The starting design was an antibody Fv directed at the molybdopterin synthase sulfur carrier subunit from Bacillus. It sat on a largely loop-built patch of the target, gripping it with both its heavy chain (HC) and light chain (LC).

Target: MITILLFANLREEVGSEKLAIIEKREMYVHQLKKWLKNNYQLQTLDKVMVAINEEFVTDEDIVKAGDIVAFIPPVSGG

Starting design: VH: DVQLQESGPSLVKPSQTLSLTCSVTGDSVTSNHRSWIRKFPGNRLEYMGYVGRRGDLIYNPSLKSRISITRDTSKNQYYLDLNSVTTEDTATYYCANTPPGYWGQGTLVTVSA VL: DIVLTQSPATLSVTPGNSVSLSCRASQSLDKYLHWYQQKSHESPRLLIKYTSTRASGIPSRFSGSGSGTDFTLSINSVETEDFGMYFCQQSESLPLTFGGGTKLEIK

Modelled complex:
């Protein structure tokens, strides 16, 4: 099971601060973004920071069962 | 500039373990994902697996736990062990950043009785 | 596993002419298709990443295009240093897989 944490506007768009995914395979972060976007009709996650188990990662990092994945939108005001 | 260099034996007997070293220069071994890829006779390429920046391991399922990838940050190296080799493991072995990326020069390993 | 089928297996071309190499995937890759060149006795060299982005130092005569399952590497005005093997590779899903290659040779 992969746990997804959603912050700020993503939490509001999805309607939950936490999701769980039953997945037995490893996947790229970009695959997880695509899944989330398709299942919740989000426009884009391209500028969202991603952390796996409290470490920032990129689209080419791998998500595995048991991981906690946080999606953190950029803070406005620069 | 970053360079990757493979080293190890060029000949291994069947049933033994094939062990290779990739030496990384110009970068820390933990700064990128570090892969092993092999090219068989006849130009077929196979992605074998990687060790990620965080130390996570991903292996091609086709190698069915015969494969082990490790790294040593003090030597700035990472390693391939492939157990129980057969002549079908004869290939040129490359270390690489996780594709898409750049590759070392490659080393031919022949598995022969 | 995602299967990548490259065609043709061998392509003969006179320098100065243009060519296109095909890579077809068994399932959609989004943008995660990359192209490599491998000359005799050399390691693979990244040409195109993410369908259409040239890697650093790659001449503009190389370009990539495609979407979904059908991808093309184009070489405009082939030069003699361009002959060799060309491989496509996908990073849409694990395990990473490669095509069987296209040999580009001088006609």
């Amino acid at each position: 099971m992969i746990t997804i944490l959603l912050f700020a506007n993503l939490r509001e768009e999805v309607g939950s601060e936490k999701l769980a995914i039953i997945e037995k395979r490893e996947m790229y972060v970009h695959q997880l973004k695509k899944w989330l976007k398709n299942n919740y009709q989000l426009q884009t996650l391209d500028k969202v920071m991603v952390a796996i188990n409290e470490e920032f990662v990129t689209d080419e990092d791998i998500v595995k069962a048991g991981d906690i994945v946080a999606f953190i939108p950029p803070v406005s005001g620069g | 500039d970053v360079q990757l260099q493979e080293s190890g034996p060029s000949l291994v007997k069947p049933s033994q373990t094939l062990s290779l070293t990739c030496s990384v220069t110009g970068d820390s071994v933990t700064s990128n994902h570090r892969s092993w890829i092999r090219k068989f006779p006849g130009n077929r390429l196979e992605y074998m697996g990687y060790v990620g920046r965080r130390g996570d391991l991903i292996y091609n399922p086709s190698l069915k736990s015969r494969i082990s990838i490790t790294r040593d940050t003090s030597k700035n190296q990472y390693y391939l062990d492939l157990n129980s080799v057969t002549t079908e493991d004869t290939a040129t072995y490359y270390c690489a950043n996780t594709p898409p990326g750049y590759w070392g020069q490659g080393t031919l390993v022949t598995v022969s009785a | 596993d995602i299967v990548l089928t490259q065609s043709p297996a061998t392509l003969s071309v006179t320098p100065g002419n243009s060519v296109s190499l095909s890579c077809r995937a068994s399932q959609s890759l989004d943008k995660y298709l990359h192209w490599y060149q491998q000359k005799s006795h050399e390691s693979p060299r990244l040409l195109i990443k993410y369908t259409s982005t040239r890697a650093s130092g790659i001449p503009s005569r190389f370009s990539g295009s495609g979407s979904g399952t059908d991808f093309t590497l184009s070489i405009n005005s082939v030069e003699t240093e361009d002959f060799g093997m060309y491989f496509c590779q996908q990073s849409e899903s694990l395990p990473l897989t490669f095509g069987g290659g296209t040999k580009l040779e001088i006609k």

Residues are numbered sequentially along each chain, not by an antibody convention, and those without an HC or LC label belong to the target. The second HC loop covered Ile62 and reached Glu55 and Asp61, while the LC loops met Tyr28, His30 and Glu60. All structures and effects on binding were computed, not measured. Each mutant was made from, and compared with, the best design so far, the incumbent.

The first mutant changed HC isoleucine 58 to histidine and LC tyrosine 32 to threonine. The isoleucine had rested against Glu26 and Ile62, the tyrosine against His30. In silico, the pair looked like a severe downgrade. No reliable binding arrangement emerged, and neither replacement could be blamed alone.

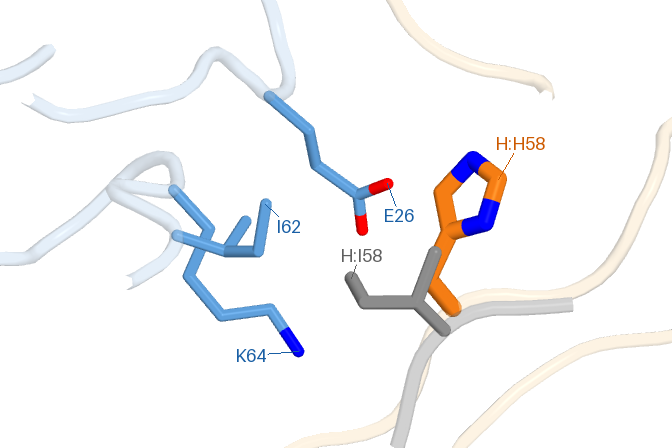
HC isoleucine 58 to histidine near Glu26, Ile62 and Lys64, with the old side chain gray, the new one orange and target residues blue. These views use one predicted model apiece and draw its polar contacts as dashes; the text goes by what most predictions agree on, which may be fewer bonds.

Next came LC serine 91 to asparagine, at a third-loop position that made a backbone hydrogen bond with His30. This was predicted to help binding, and the mutant became the incumbent. Asparagine kept that bond and also lay against Tyr28, so its longer reach probably improved the fit.

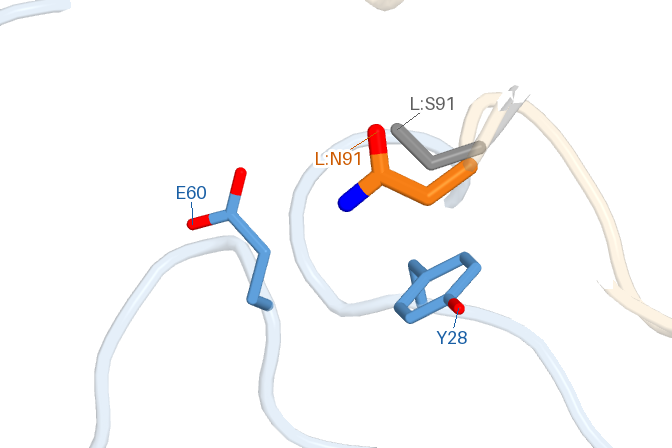
LC serine 91 to asparagine, with Tyr28 and Glu60.

HC arginine 54 to tyrosine was paired with LC tyrosine 50 to isoleucine. The arginine had touched Ile52 and Glu55 and hydrogen-bonded to the Ile62 backbone; the tyrosine had bonded to Glu60. Predicted engagement fell sharply. The complex could not be modelled reliably, leaving the cause unresolved.

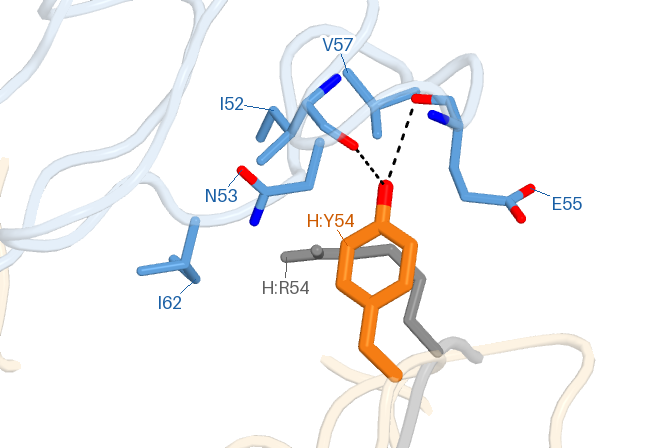
HC arginine 54 to tyrosine, with Ile52, Glu55 and Ile62.

Another mutant took HC arginine 54 to methionine and LC asparagine 91 to phenylalanine, exchanging polar residues beside Glu55 and Tyr28 for nonpolar ones. By calculation, affinity should have dropped steeply. Again no dependable placement was found; lost polar contacts or crowding by the ring might have been responsible.

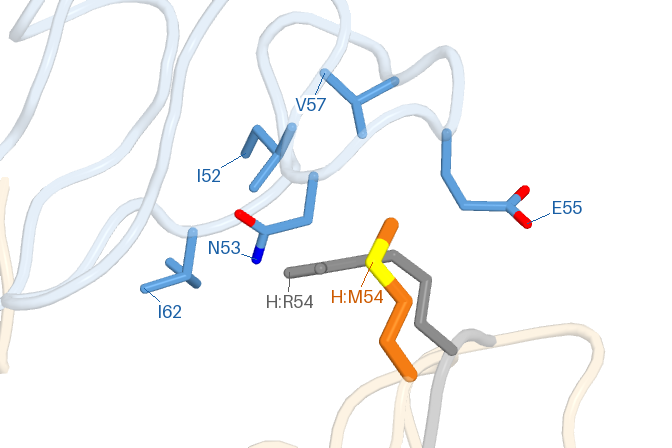
HC arginine 54 to methionine, with Ile52, Glu55 and Ile62.

HC isoleucine 58 to phenylalanine came with LC glutamate 92 to isoleucine. The former residue had touched Glu26, Ile62 and Lys64, and the latter had formed a salt bridge with Lys34. The mutant was expected to bind far more weakly. Its position was uncertain, though isoleucine could not have preserved the charge pair.

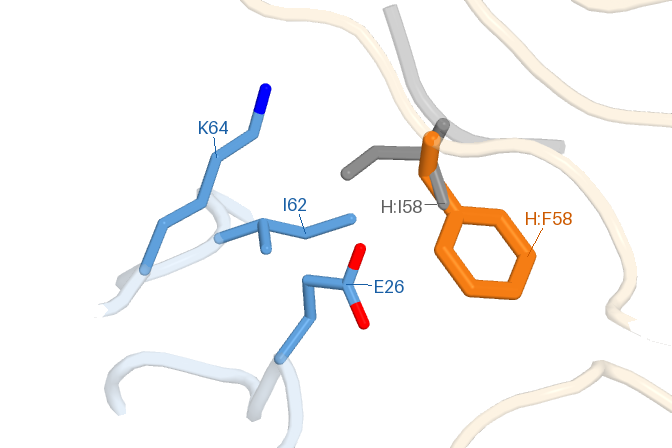
HC isoleucine 58 to phenylalanine, with Glu26, Ile62 and Lys64.

HC tyrosine 50 to tryptophan enlarged a ring lying on Ile62, while LC serine 28 to threonine altered a residue with no steady target contact. Per the model, the pair probably enhanced recognition, and both were carried forward. Tryptophan stayed on Ile62 and threonine remained clear of the target. Broader hydrophobic cover was a plausible explanation, but was not tested separately.

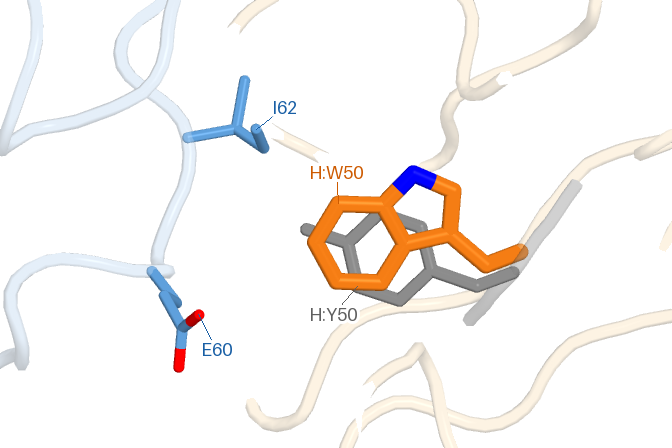
HC tyrosine 50 to tryptophan, with Glu60 and Ile62.

LC threonine 51 to isoleucine, away from the contacts, was combined with LC asparagine 91 to serine. In the incumbent, that asparagine also hydrogen-bonded to Glu60. Computationally, this looked like a downgrade. Isoleucine made no lasting contact, and serine kept Tyr28 and His30 but missed Glu60, against which LC Tyr50 no longer rested. A looser hold on Glu60 may have mattered.

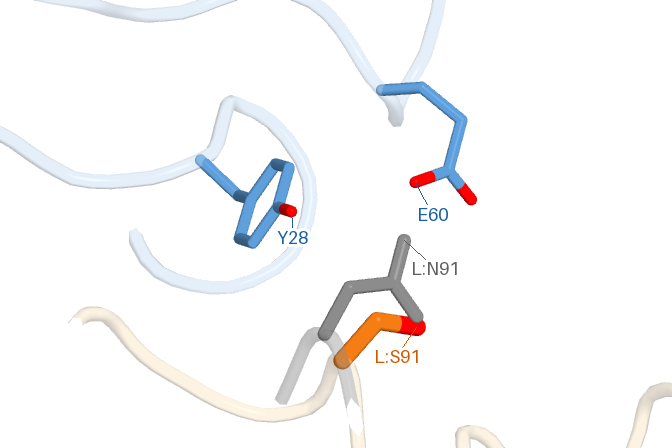
LC asparagine 91 to serine, with Tyr28 and Glu60.

LC tyrosine 32 to aspartate replaced a first-loop ring that leaned on His30 and Glu60. It was predicted to hinder binding greatly. No trustworthy complex formed, plausibly because aspartate both removed the ring and brought negative charge near Glu60.

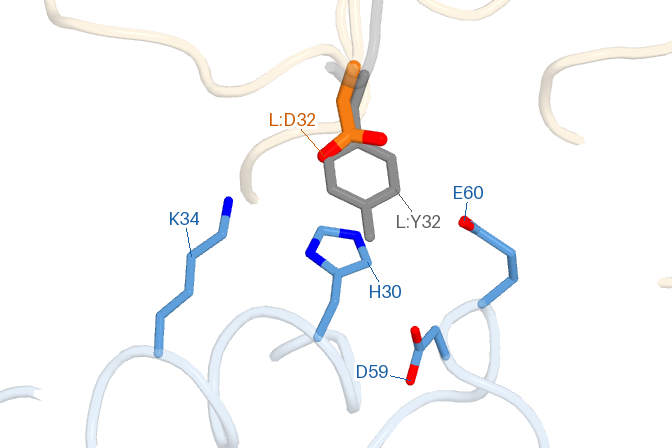
LC tyrosine 32 to aspartate, with His30, Lys34, Asp59 and Glu60.

HC arginine 53 to leucine altered the salt-bridge partner of Asp61. Modelled engagement was reduced. Leucine found no steady contact, and neighbouring HC Arg54 slipped off Ile52, suggesting that this acidic edge suited a positive charge better than a hydrocarbon.

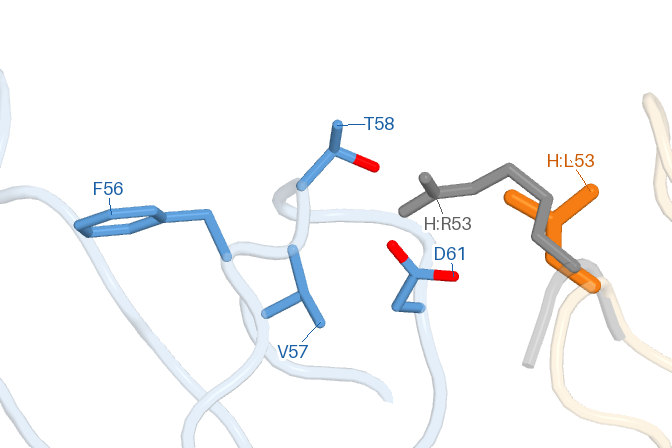
HC arginine 53 to leucine, with Phe56, Val57 and Asp61.

HC histidine 33 to arginine accompanied HC arginine 54 to glutamate. The histidine had bonded to Asp61 and the Glu60 backbone; the arginine had spanned Ile52, Glu55 and Ile62. Computed affinity was essentially unaltered, and the incumbent stayed. HC Arg33 kept the backbone bond and took over the Asp61 salt bridge from HC Arg53, while HC Glu54 disengaged. New LC hydrogen bonds to Gln31 and Lys34 may have helped offset the losses.

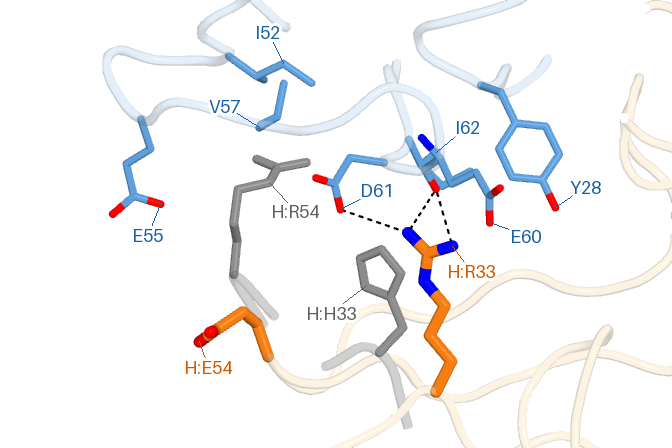
HC histidine 33 to arginine and HC arginine 54 to glutamate, with Ile52, Glu55, Glu60, Asp61 and Ile62.

LC asparagine 91 to serine was then tried alone, shortening the residue that touched Tyr28, His30 and Glu60. The mutant was predicted to bind more weakly. Only the Glu60 bond disappeared from this position, supporting the inference that the amide's reach was valuable.

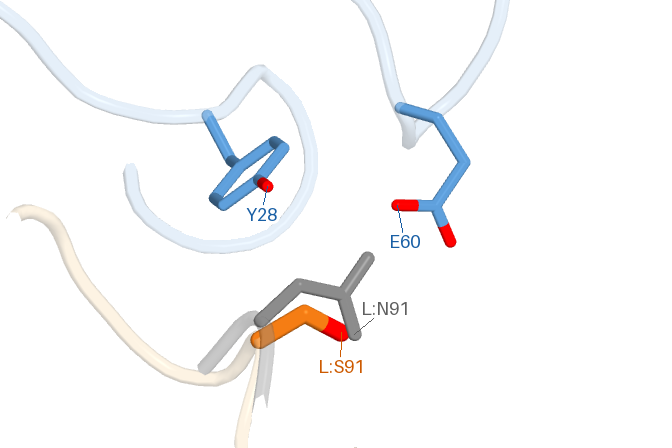
LC asparagine 91 to serine, beside Tyr28 and Glu60.

HC glycine 52 to serine and HC threonine 98 to serine changed second- and third-loop residues that lacked steady target contacts. The model suggested enhanced recognition, and both entered the incumbent. HC Ser52 only grazed Ile62 and HC Ser98 stayed apart, but HC Arg53 and HC Arg54 gained salt bridges to Glu55, and HC Asp56 settled against Lys64. Hydrogen bonds to Asp61, Ile62 and Lys64 were lost. The benefit was probably indirect, through a resettled second loop, and could not be assigned to either serine.

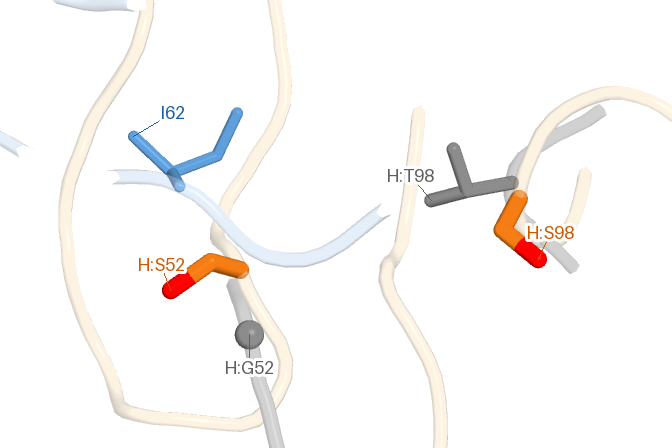
HC glycine 52 to serine and HC threonine 98 to serine, with Ile62.

HC isoleucine 58 to glycine and LC glutamate 92 to tryptophan replaced the residues facing Glu26 and Ile62 on one side and Lys34 on the other. In silico, this appeared to be a step down. Tryptophan spread across His30, Gln31 and Lys34, but glycine scarcely reached Glu26, HC Trp50 left Tyr28, and HC Arg54 traded Glu55 for Asp67, close to the like-charged Lys64. The added surface apparently did not repay the lost packing and Lys34 salt bridge.

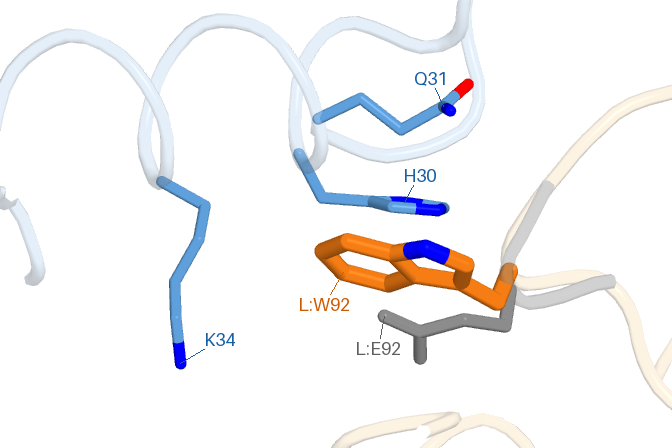
LC glutamate 92 to tryptophan, with His30, Gln31 and Lys34.

LC tyrosine 32 to asparagine and LC tyrosine 50 to phenylalanine altered both rings flanking Glu60; the first also touched His30, and the second supplied a hydrogen bond. Together they were predicted to hinder binding severely. Asparagine merely brushed His30, and phenylalanine, lacking the hydroxyl, hardly met Glu60. Both losses may have contributed.

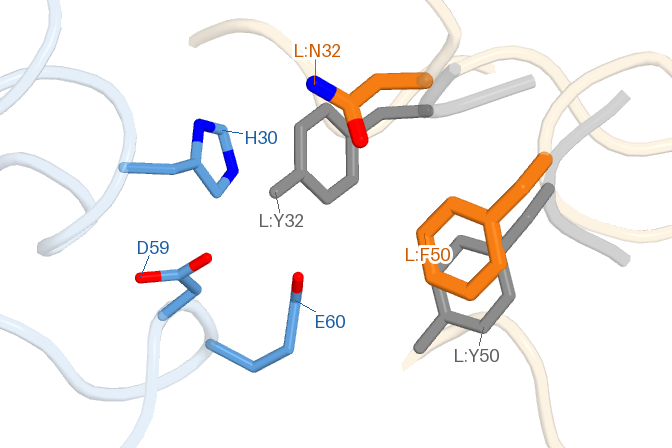
LC tyrosine 32 to asparagine and LC tyrosine 50 to phenylalanine, with His30, Asp59 and Glu60.

HC aspartate 56 to tryptophan was joined by HC proline 99 to histidine. The aspartate had paired with Lys64, and the proline had lightly touched Tyr28 and Glu60. Predicted engagement was greatly reduced. Tryptophan lay against Lys64 without a salt bridge, and histidine pressed on Glu60. The lost charge pair or a less constrained third loop might have been the cause.

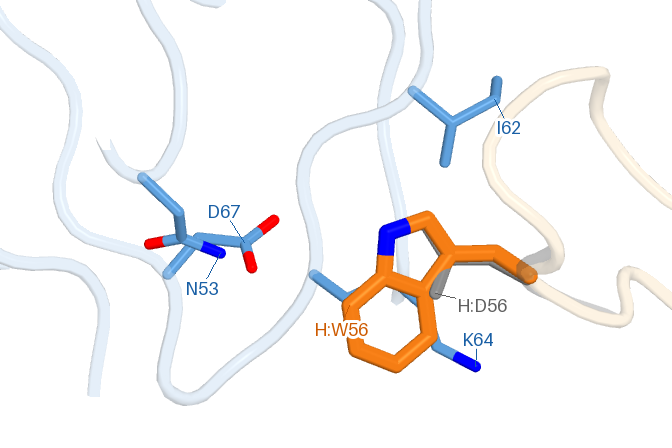
HC aspartate 56 to tryptophan, with Asn53, Ile62, Lys64 and Asp67.

LC tyrosine 32 to arginine put a positive charge where the ring had met His30 and Glu60. By calculation, it should have lowered affinity. Arginine bonded to His30 and formed a salt bridge with Glu60, but approached the like-charged Lys34, and LC Tyr50 lost its packing against Glu60. The site seemed to prefer a broad, neutral ring to either charge.

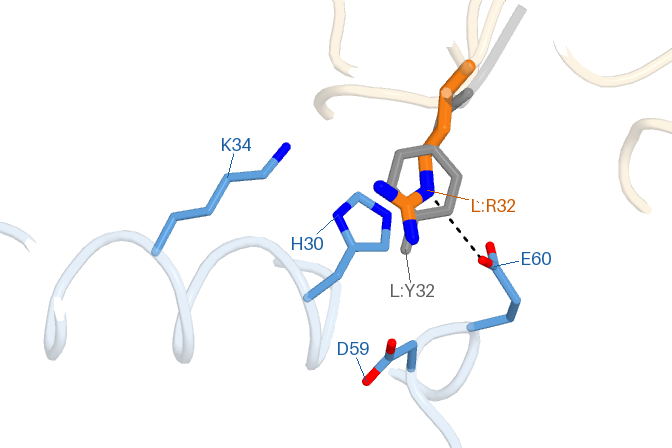
LC tyrosine 32 to arginine, with His30, Lys34, Asp59 and Glu60.

The best design carried HC Trp50, Ser52 and Ser98 with LC Thr28 and Asn91. It was predicted to bind far better than the start, although its modelled interface was only moderately certain.

Final design: VH: DVQLQESGPSLVKPSQTLSLTCSVTGDSVTSNHRSWIRKFPGNRLEYMGWVSRRGDLIYNPSLKSRISITRDTSKNQYYLDLNSVTTEDTATYYCANSPPGYWGQGTLVTVSA VL: DIVLTQSPATLSVTPGNSVSLSCRASQTLDKYLHWYQQKSHESPRLLIKYTSTRASGIPSRFSGSGSGTDFTLSINSVETEDFGMYFCQQNESLPLTFGGGTKLEIK

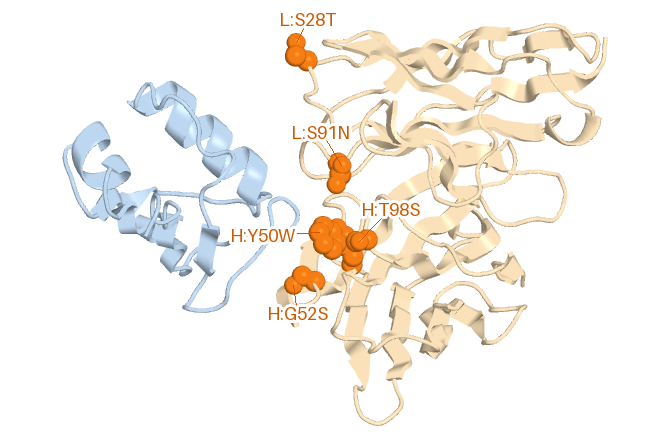
The final complex, with the target pale blue, the binder pale orange and side chains differing from the start as orange spheres.

For this target, the predictions favored hydrophobic cover over Tyr28 and Ile62, supplied by HC Trp50 and Ile58 with LC Leu94 and Leu96. Around Glu60 they favored a neutral ring at LC 32 and hydrogen-bonding partners, as in LC Tyr50, LC Asn91 and HC His33. Complementary charges lined the rim: HC Arg53 and Arg54 toward Glu55 and Asp61, HC Asp56 toward Lys64, and LC Glu92 toward Lys34, although HC Arg54 proved replaceable when HC 33 became arginine.

The clearest things to avoid were charge at LC 32, shortening LC Asn91 to serine and making HC 53 hydrophobic. Mutants that replaced HC Ile58 or traded a rim salt bridge for hydrophobic bulk were also disfavored, though the evidence for HC 56, HC 58 and LC 92 came only from paired replacements.